# A minibinder on the strands of an Amycolatopsis cupin

The surface covered here is a largely nonpolar stretch of β-strands and bordering loops on a Cupin 2 conserved barrel domain-containing protein from Amycolatopsis. An 85-residue minibinder lies across it with an N-terminal loop and two helices. All structures and binding outcomes are computed predictions, not measurements.

Target sequence: MDTTTTPLPSAGGNLADEDETLTPILRTGIVPTRALSGGRMHLHGATTLAPQRHDTTETAIAIISGHLAVLSGNAMQPFHPQAGDMIYIPVTLPYAVVNLSNNASVLALIFRTDPGFNTDVHRMPELDPAARDQIPDLRRAHHKALLTRRNGHAHRP

Starting binder: NNRIRFFSHEQIMLFIEAFIEFVKALLEQLKKEMEEKDLDEEEKAEKEKKRKALKIALEILEMLRAQVQKKKDDDEDEEDEEEEN

A model of the two together, with the target as the first chain:
């Protein structure tokens, strides 16, 4: 990134680029592979991996911990994989990853068919509004669901 | 076709176990290579970088395996409670 301007603090949920949230671990030069790579995703509380796509790279995301939404496609449709789930994101499909917690991190392992790991990452800023506009409602729904489970148990005599 | 898809528990476990064994095999091979006495400083530094990356990957893979098993155990416990007479 350049240093020509200092962006204003994000008001809409801390959209972060991939280089702030993903760390390559296994890639060409470390392992004897020509296609496969792996890295770690770490989203701090309230952080969102901004919408992006890959032109030729398949991605799998395996969730280790945290509470998240994955926004998918041009409509930024939400999905909610849980810790212990693994999802597949096909080539060209836009996606973003929303941390639904203010304080807890999301931790995941990322596999890619890009041997350099991050050589086929294309930001899609035109989808930022659709992603950002959903974040408050997604977080509210998450919090409400947790309270409903607690109240359901407490309601029993 | 152009949609997010979830892997089944069985698919996840097969992938994770295979990748753990692959990483372990690479660590063992690297250990043997680092025991050779003909390595110069650059070769040793490169192999140590690889060893560190492989160790980190193994730790993360084992954390993931534990979480996948925990989710399966939690799901089975919920089924047993629902079959209570």
């Amino acid at each position: 990134m350049d240093t020509t301007t200092t962006p204003l603090p994000s008001a809409g949920g801390n959209l972060a680029d991939e280089d702030e949230t993903l760390t390559p671990i296994l890639r060409t030069g470390i392992v004897p592979t020509r296609a496969l790579s792996g890295g770690r995703m770490h989203l701090h509380g309230a952080t969102t991996l901004a919408p992006q796509r890959h032109d030729t790279t398949e991605t799998a995301i395996a969730i280790i911990s945290g509470h998240l939404a994955v926004l998918s496609g041009n409509a930024m449709q939400p999905f909610h994989p849980q810790a212990g789930d693994m999802i597949y994101i096909p080539v060209t499909l836009p996606y973003a990853v929303v941390n639904l917690s203010n304080n807890a991190s999301v931790l995941a392992l990322i596999f890619r068919t890009d041997p350099g790991f991050n050589t086929d990452v294309h930001r899609m800023p035109e989808l930022d509004p659709a992603a950002r506009d959903q974040i408050p409602d997604l977080r509210r729904a998450h919090h409400k669901a947790l309270l409903t489970r607690r109240n359901g148990h407490a309601h029993r005599p | 076709n152009n949609r997010i898809r979830f892997f089944s528990h069985e698919q996840i476990m097969l992938f994770i176990e295979a990748f753990i064994e692959f990483v372990k095999a690479l660590l063992e091979q690297l250990k043997k290579e680092m025991e050779e006495k003909d390595l110069d400083e650059e070769e040793k530094a490169e192999k140590e970088k690889k060893r560190k990356a492989l160790k980190i990957a193994l730790e993360i893979l084992e954390m993931l395996r534990a979480q996948v098993q925990k989710k399966k155990d939690d799901d089975e416990d919920e089924e047993d409670e629902e079959e209570e007479n």

Each variant is built on, and compared with, the best design so far, called the parent. Mutations are always in the binder.

## The helices and the bordering loops

The first variant carries Lys71→Arg and Asp77→Asn, both in helix 2. Lys71 lies against target Gln82 and Gly84 and forms a salt bridge with target Asp85; Asp77 has no lasting contact. Against the parent, the pair is predicted to make a poorer binder. Arg71 keeps the bridge and adds a hydrogen bond to Gln82, while binder Gln67 leaves target Ala83. These contacts do not clearly explain the decline.

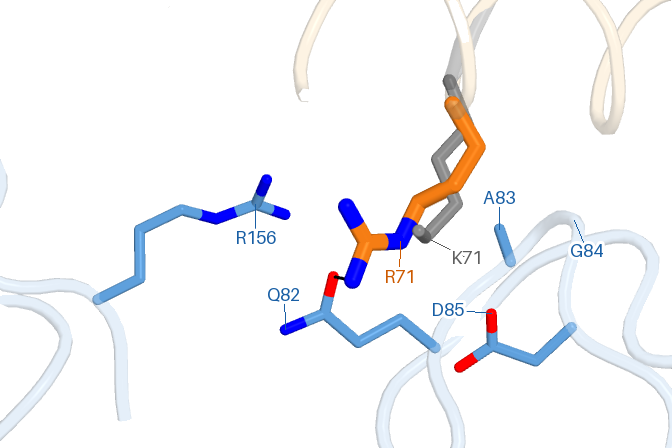
Lys71→Arg near target Gln82, Gly84 and Asp85, with the old side chain gray, the new one orange and target residues blue. Each close-up shows one of several predicted models, with close polar atoms joined by dashes; the text counts only contacts that most of the models share.

Arg3→Phe, Ala53→Met and Gln67→Lys come together. Arg3 grazes target Tyr88, Pro90 and Leu93, Ala53 grazes target Ile25, Leu26 and Ile30, and Gln67 rests on target Ala83. The predicted effect on binding is detrimental. Phe3 stays peripheral, Met53 reaches Ile25 and Ile30, and Lys67 shifts to target Ile64, which binder Met63 no longer touches. A charge beside this nonpolar residue may be part of the cost.

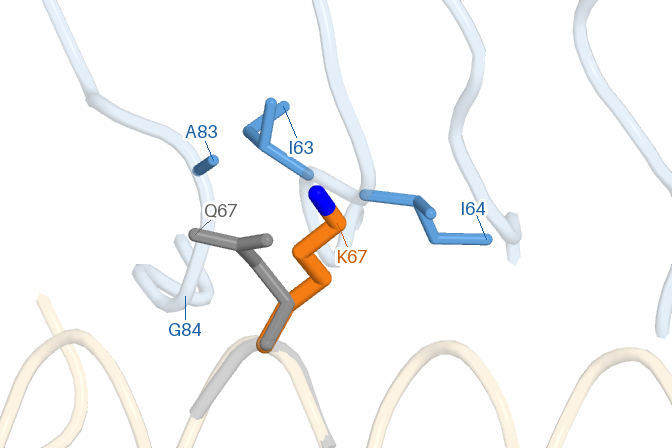
Gln67→Lys beside target Ile64 and Ala83.

Leu26→Asp alters a helix 1 residue lying on target Val31 and Pro32, and Ala57→Thr a helix 2 residue touching the target's own Leu26. In silico, affinity declines relative to the parent. Asp26 retains only Val31, and Thr57 meets target Ile25 instead. Polar groups probably give up water here without finding compensating partners.

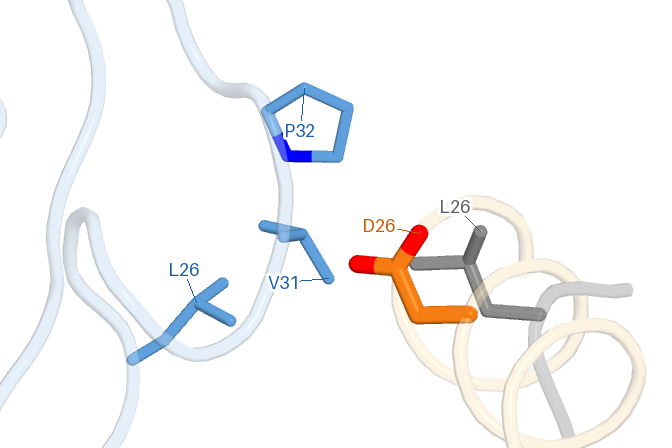
Binder Leu26→Asp beside target Val31 and Pro32.

Ala53→Val and Ala57→Val enlarge the alanines near target Leu26, while Lys71→Tyr replaces the partner of target Asp85. Relative to the parent, the combination seems, in the model, to strongly disfavor complex formation. Both valines touch target Ile25, but Tyr71 only skims its site, and the binder loses packing on target Val31 and Arg40. The missing salt bridge is a plausible cause, as are β-branched residues, which suit helices poorly.

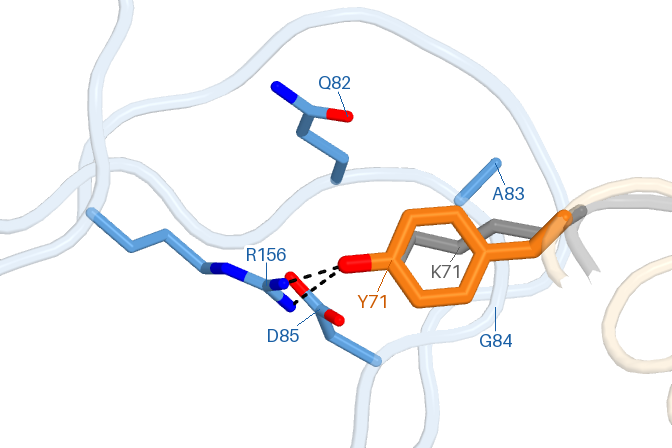
Lys71→Tyr near target Gln82, Gly84 and Asp85.

## The N-terminal loop and the central strands

Arg5→Ala is paired with Phe15→Tyr. Arg5 lies against target Tyr88 and shares a backbone hydrogen bond with it; Phe15 covers target Met86 and Phe111. The mutations spare predicted affinity. Ala5 keeps the backbone bond without the packing, and Tyr15 retains Met86 but not Phe111. This suggests that position 5 works mainly through its main chain.

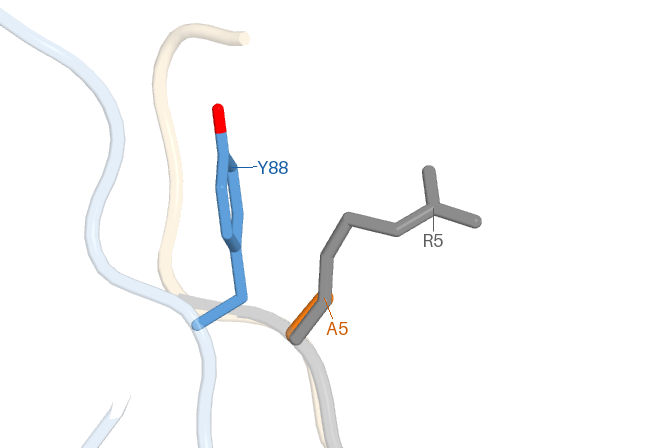
Arg5→Ala beside target Tyr88.

Asn2→Thr changes a residue resting on target Leu93, and Phe19→Ser removes a ring that spans target Leu26, Leu36 and Phe111. The result is predicted to be a poorer binder than the parent. Thr2 only brushes target Pro90 and Leu93, and Ser19 has no steady partner. Uncovering the nonpolar patch may account for the loss, though either mutation could contribute.

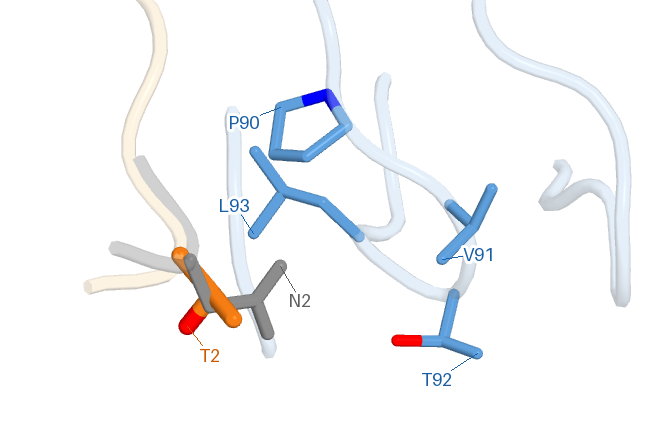
Asn2→Thr near target Pro90, Thr92 and Leu93.

Ile4→Met accompanies Ala57→Phe. Ile4 sits on target Val70, Ser72 and Ile87, whereas Ala57 touches just target Leu26. The computed effect on binding is favorable, and this variant becomes the parent. Met4 exchanges Ser72 for target Phe79, and Phe57 spreads over target Ile25, Leu26, Gly38, Leu109 and Phe111. Binder Asn2 also trades Leu93 for a hydrogen bond to target Thr92. The ring appears to fill a hydrophobic hollow that alanine, threonine and valine cannot span, although its share cannot be separated from that of Met4.

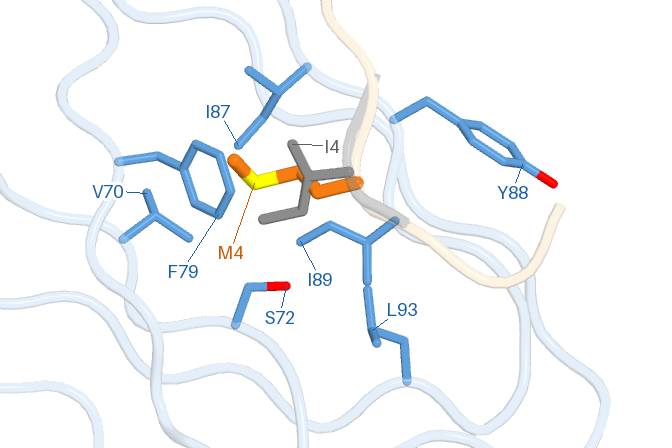
Ile4→Met among target Val70, Ser72, Phe79 and Ile87.

Phe22→Arg, at a helix 1 position without a stable target contact, is combined with Lys71→Arg at the bridge to target Asp85. The variant's modelled affinity falls below the parent's. Arg22 finds no partner, while Arg71 keeps the bridge and hydrogen-bonds to target Gln82 and the backbone of target Ala83. The contacts offer little explanation; Phe22 may help support the binder's own fold.

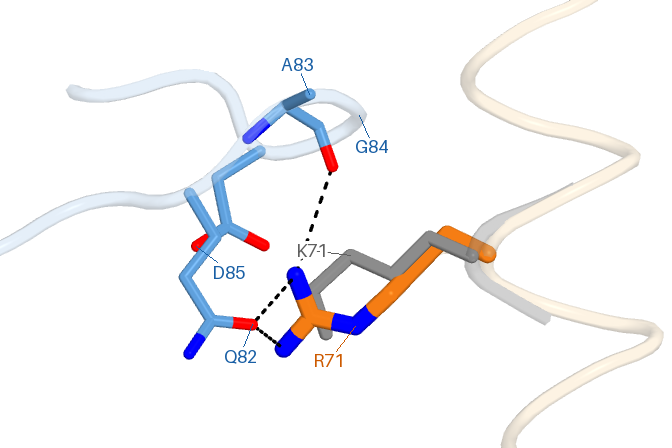
Lys71→Arg beside target Gln82, Ala83 and Asp85.

Arg5→Lys and Phe7→Leu both change residues whose backbones pair with a target strand. Arg5 contacts target Tyr88, and Phe7 covers target Met86, Ile87 and Tyr88. In the prediction, the pair seems to disfavor complex formation. Both backbone bonds survive, but Leu7 packs only against Met86, and neither side chain lies on Tyr88. Leaving that ring uncovered from both positions may be the cost.

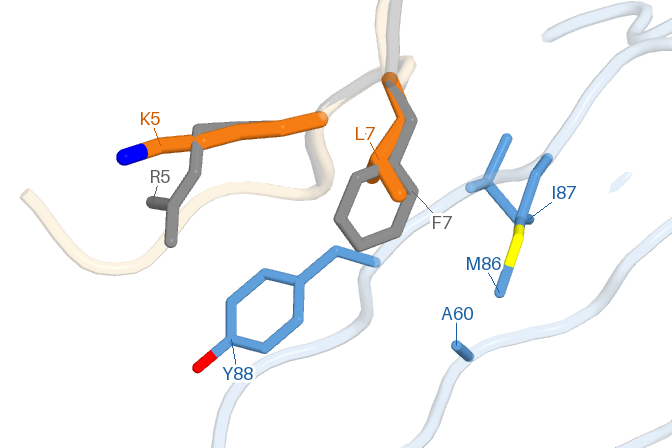
Phe7→Leu and Arg5→Lys along target Met86, Ile87 and Tyr88.

The next variant combines Arg5→Ile, Phe19→Thr and Gln67→Phe. In the parent these positions touch, respectively, target Tyr88, Phe111, and Ile64 with Ala83. The mutations severely compromise predicted affinity. Ile5 preserves the Tyr88 contacts, but Thr19 scarcely reaches Phe111, Phe67 keeps only Ile64, and binder Lys71 packs less against target Asp85. A short residue at 19 and a bulky one at 67 are the likelier liabilities.

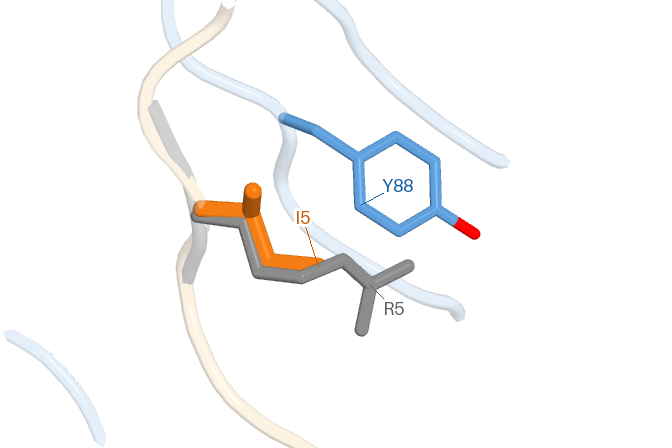
Arg5→Ile beside target Tyr88.

## The helical face from target Ile30 to Ile64

Leu26→Gln, Lys50→Glu and Ala53→Gly affect residues that touch target Val31, rest on target Ile30 and graze the target Ile25 region, respectively. Together they are expected to leave a weaker binder than the parent. Gln26 and Glu50 keep those partners, and Gly53 just brushes Ile25. With so little change in contacts, the cause may be added polarity on a nonpolar loop, or glycine loosening helix 2.

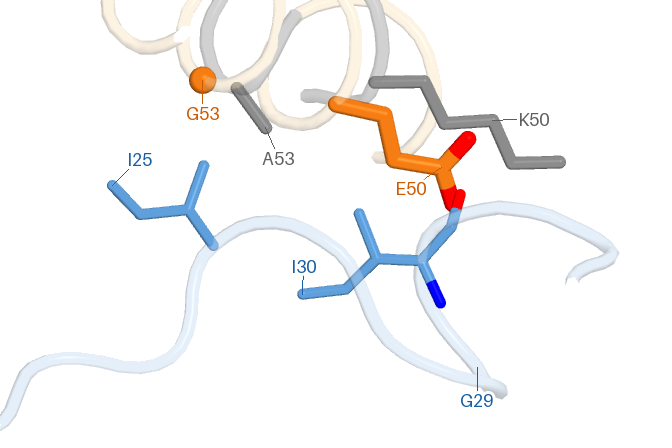
Lys50→Glu and Ala53→Gly near target Ile25 and Ile30.

Arg3→Lys comes with Leu54→Arg and Leu64→Glu. Arg3 is marginal to the interface, Leu54 contacts target Val31, and binder Leu64 sits on target Ala62 and Ile64. The predicted effect is strongly detrimental. Lys3 remains marginal, and Arg54 adds a hydrogen bond to the backbone of target Ile30. Glu64 occupies the leucine's nonpolar site with no salt bridge, so burial of an unpaired charge is a likely reason, though not an isolated one.

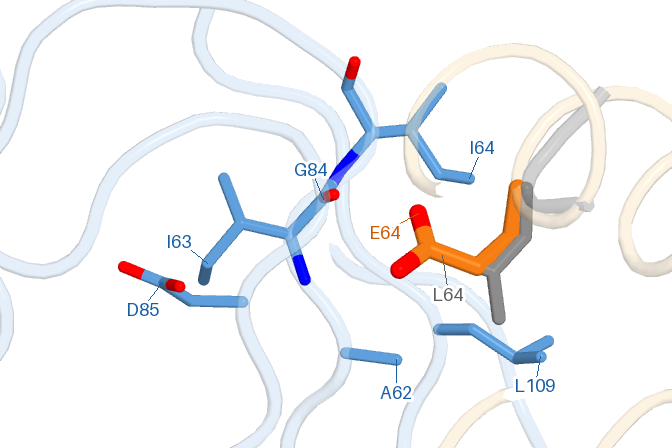
Binder Leu64→Glu against target Ala62 and Ile64.

Phe19→Gln, Ile60→Glu and Gln67→Ala are made together. Phe19 touches target Phe111, Ile60 lies on target Arg40 and Leu109, and Gln67 meets target Ile64 and Ala83. In silico, affinity improves, and this variant becomes the parent. Glu60 keeps both neighbors and forms a salt bridge with Arg40. Gln19 still reaches Phe111, Ala67 retains Ile64, and binder Phe15 and Phe22 gain target Leu36 and Leu26, respectively. Unlike Glu64, this glutamate has a countercharge, which plausibly helps, although the other mutations may share the credit.

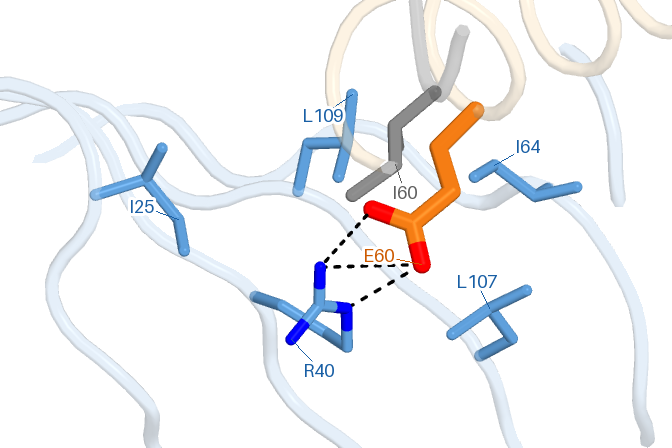
Ile60→Glu beside target Arg40 and Leu109.

## Around target Asp85 and Met86

Phe7→Ile is joined by Lys71→Arg. Phe7 now covers target Ala60 as well as Met86, Ile87 and Tyr88, and Lys71 still bridges to target Asp85. Relative to the parent, the pair seems to leave modelled complex formation about unchanged. Ile7 keeps the backbone bond and packs on Met86 and, unlike Leu7, Tyr88. Arg71 keeps the bridge and hydrogen-bonds to target Gln82. Position 7 apparently need not be aromatic, and arginine at 71 is tolerable here, unless opposing effects cancel.

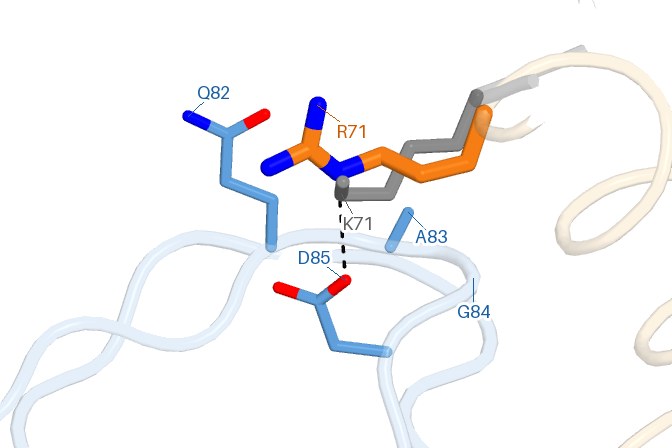
Lys71→Arg near target Gln82, Gly84 and Asp85.

Asn2→Leu replaces a residue that touches target Pro90 and hydrogen-bonds to target Thr92 and the backbone of Val91. Alongside it, Ile12→Phe enlarges a residue lying on target Asp85 and Met86. The mutations compromise predicted affinity. Leu2 keeps Pro90 but loses the hydrogen bonds, while Phe12 extends to target Ala62 and Gly84. The wider contact may fail to repay the lost bonds, or the ring may crowd its site.

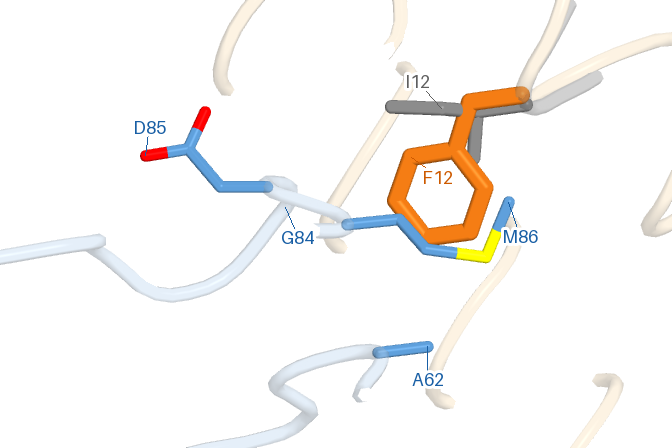
Ile12→Phe near target Ala62, Gly84, Asp85 and Met86.

## What the target wants from a binder

The best design carries Ile4→Met, Phe19→Gln, Ala57→Phe, Ile60→Glu and Gln67→Ala. It is predicted to bind far better than the starting design, with a confidently modelled interface.

Final binder: NNRMRFFSHEQIMLFIEAQIEFVKALLEQLKKEMEEKDLDEEEKAEKEKKRKALKIFLEELEMLRAAVQKKKDDDEDEEDEEEEN

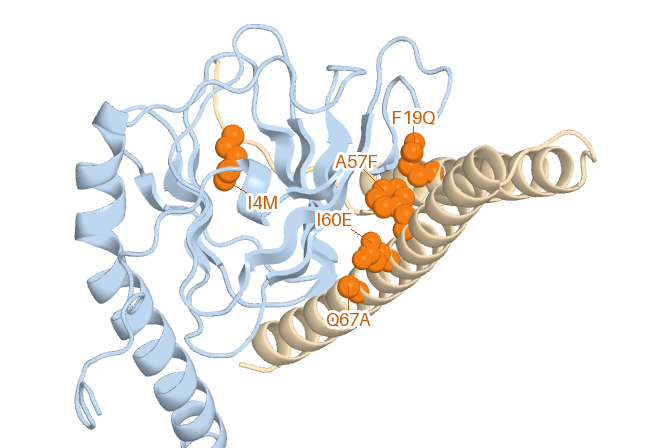
The final complex, with the target pale blue, the binder pale orange and side chains that differ from the start as orange spheres.

The predictions favor an N-terminal loop whose backbone, at positions 5 and 7, pairs with target Tyr88 and Met86. Its side chains are best kept nonpolar at 4, 6 and 7, with methionine at 4, phenylalanine or isoleucine at 7, and asparagine at 2 for hydrogen bonding.

On the helices, they favor a large aromatic residue at 57 over target Leu26, Leu109 and Phe111, leucines at 26 and 64, and a residue at 19 long enough to reach Phe111. Alanine suffices at 67. Charges fit where the target answers them: glutamate at 60 against target Arg40, and a basic residue at 71 against target Asp85.

They argue against unpaired charges on nonpolar patches, losing the bridge to Asp85, short polar residues at 19, and glycine or β-branched residues at 53 and 57. Since every variant carries several mutations, these preferences remain inferences.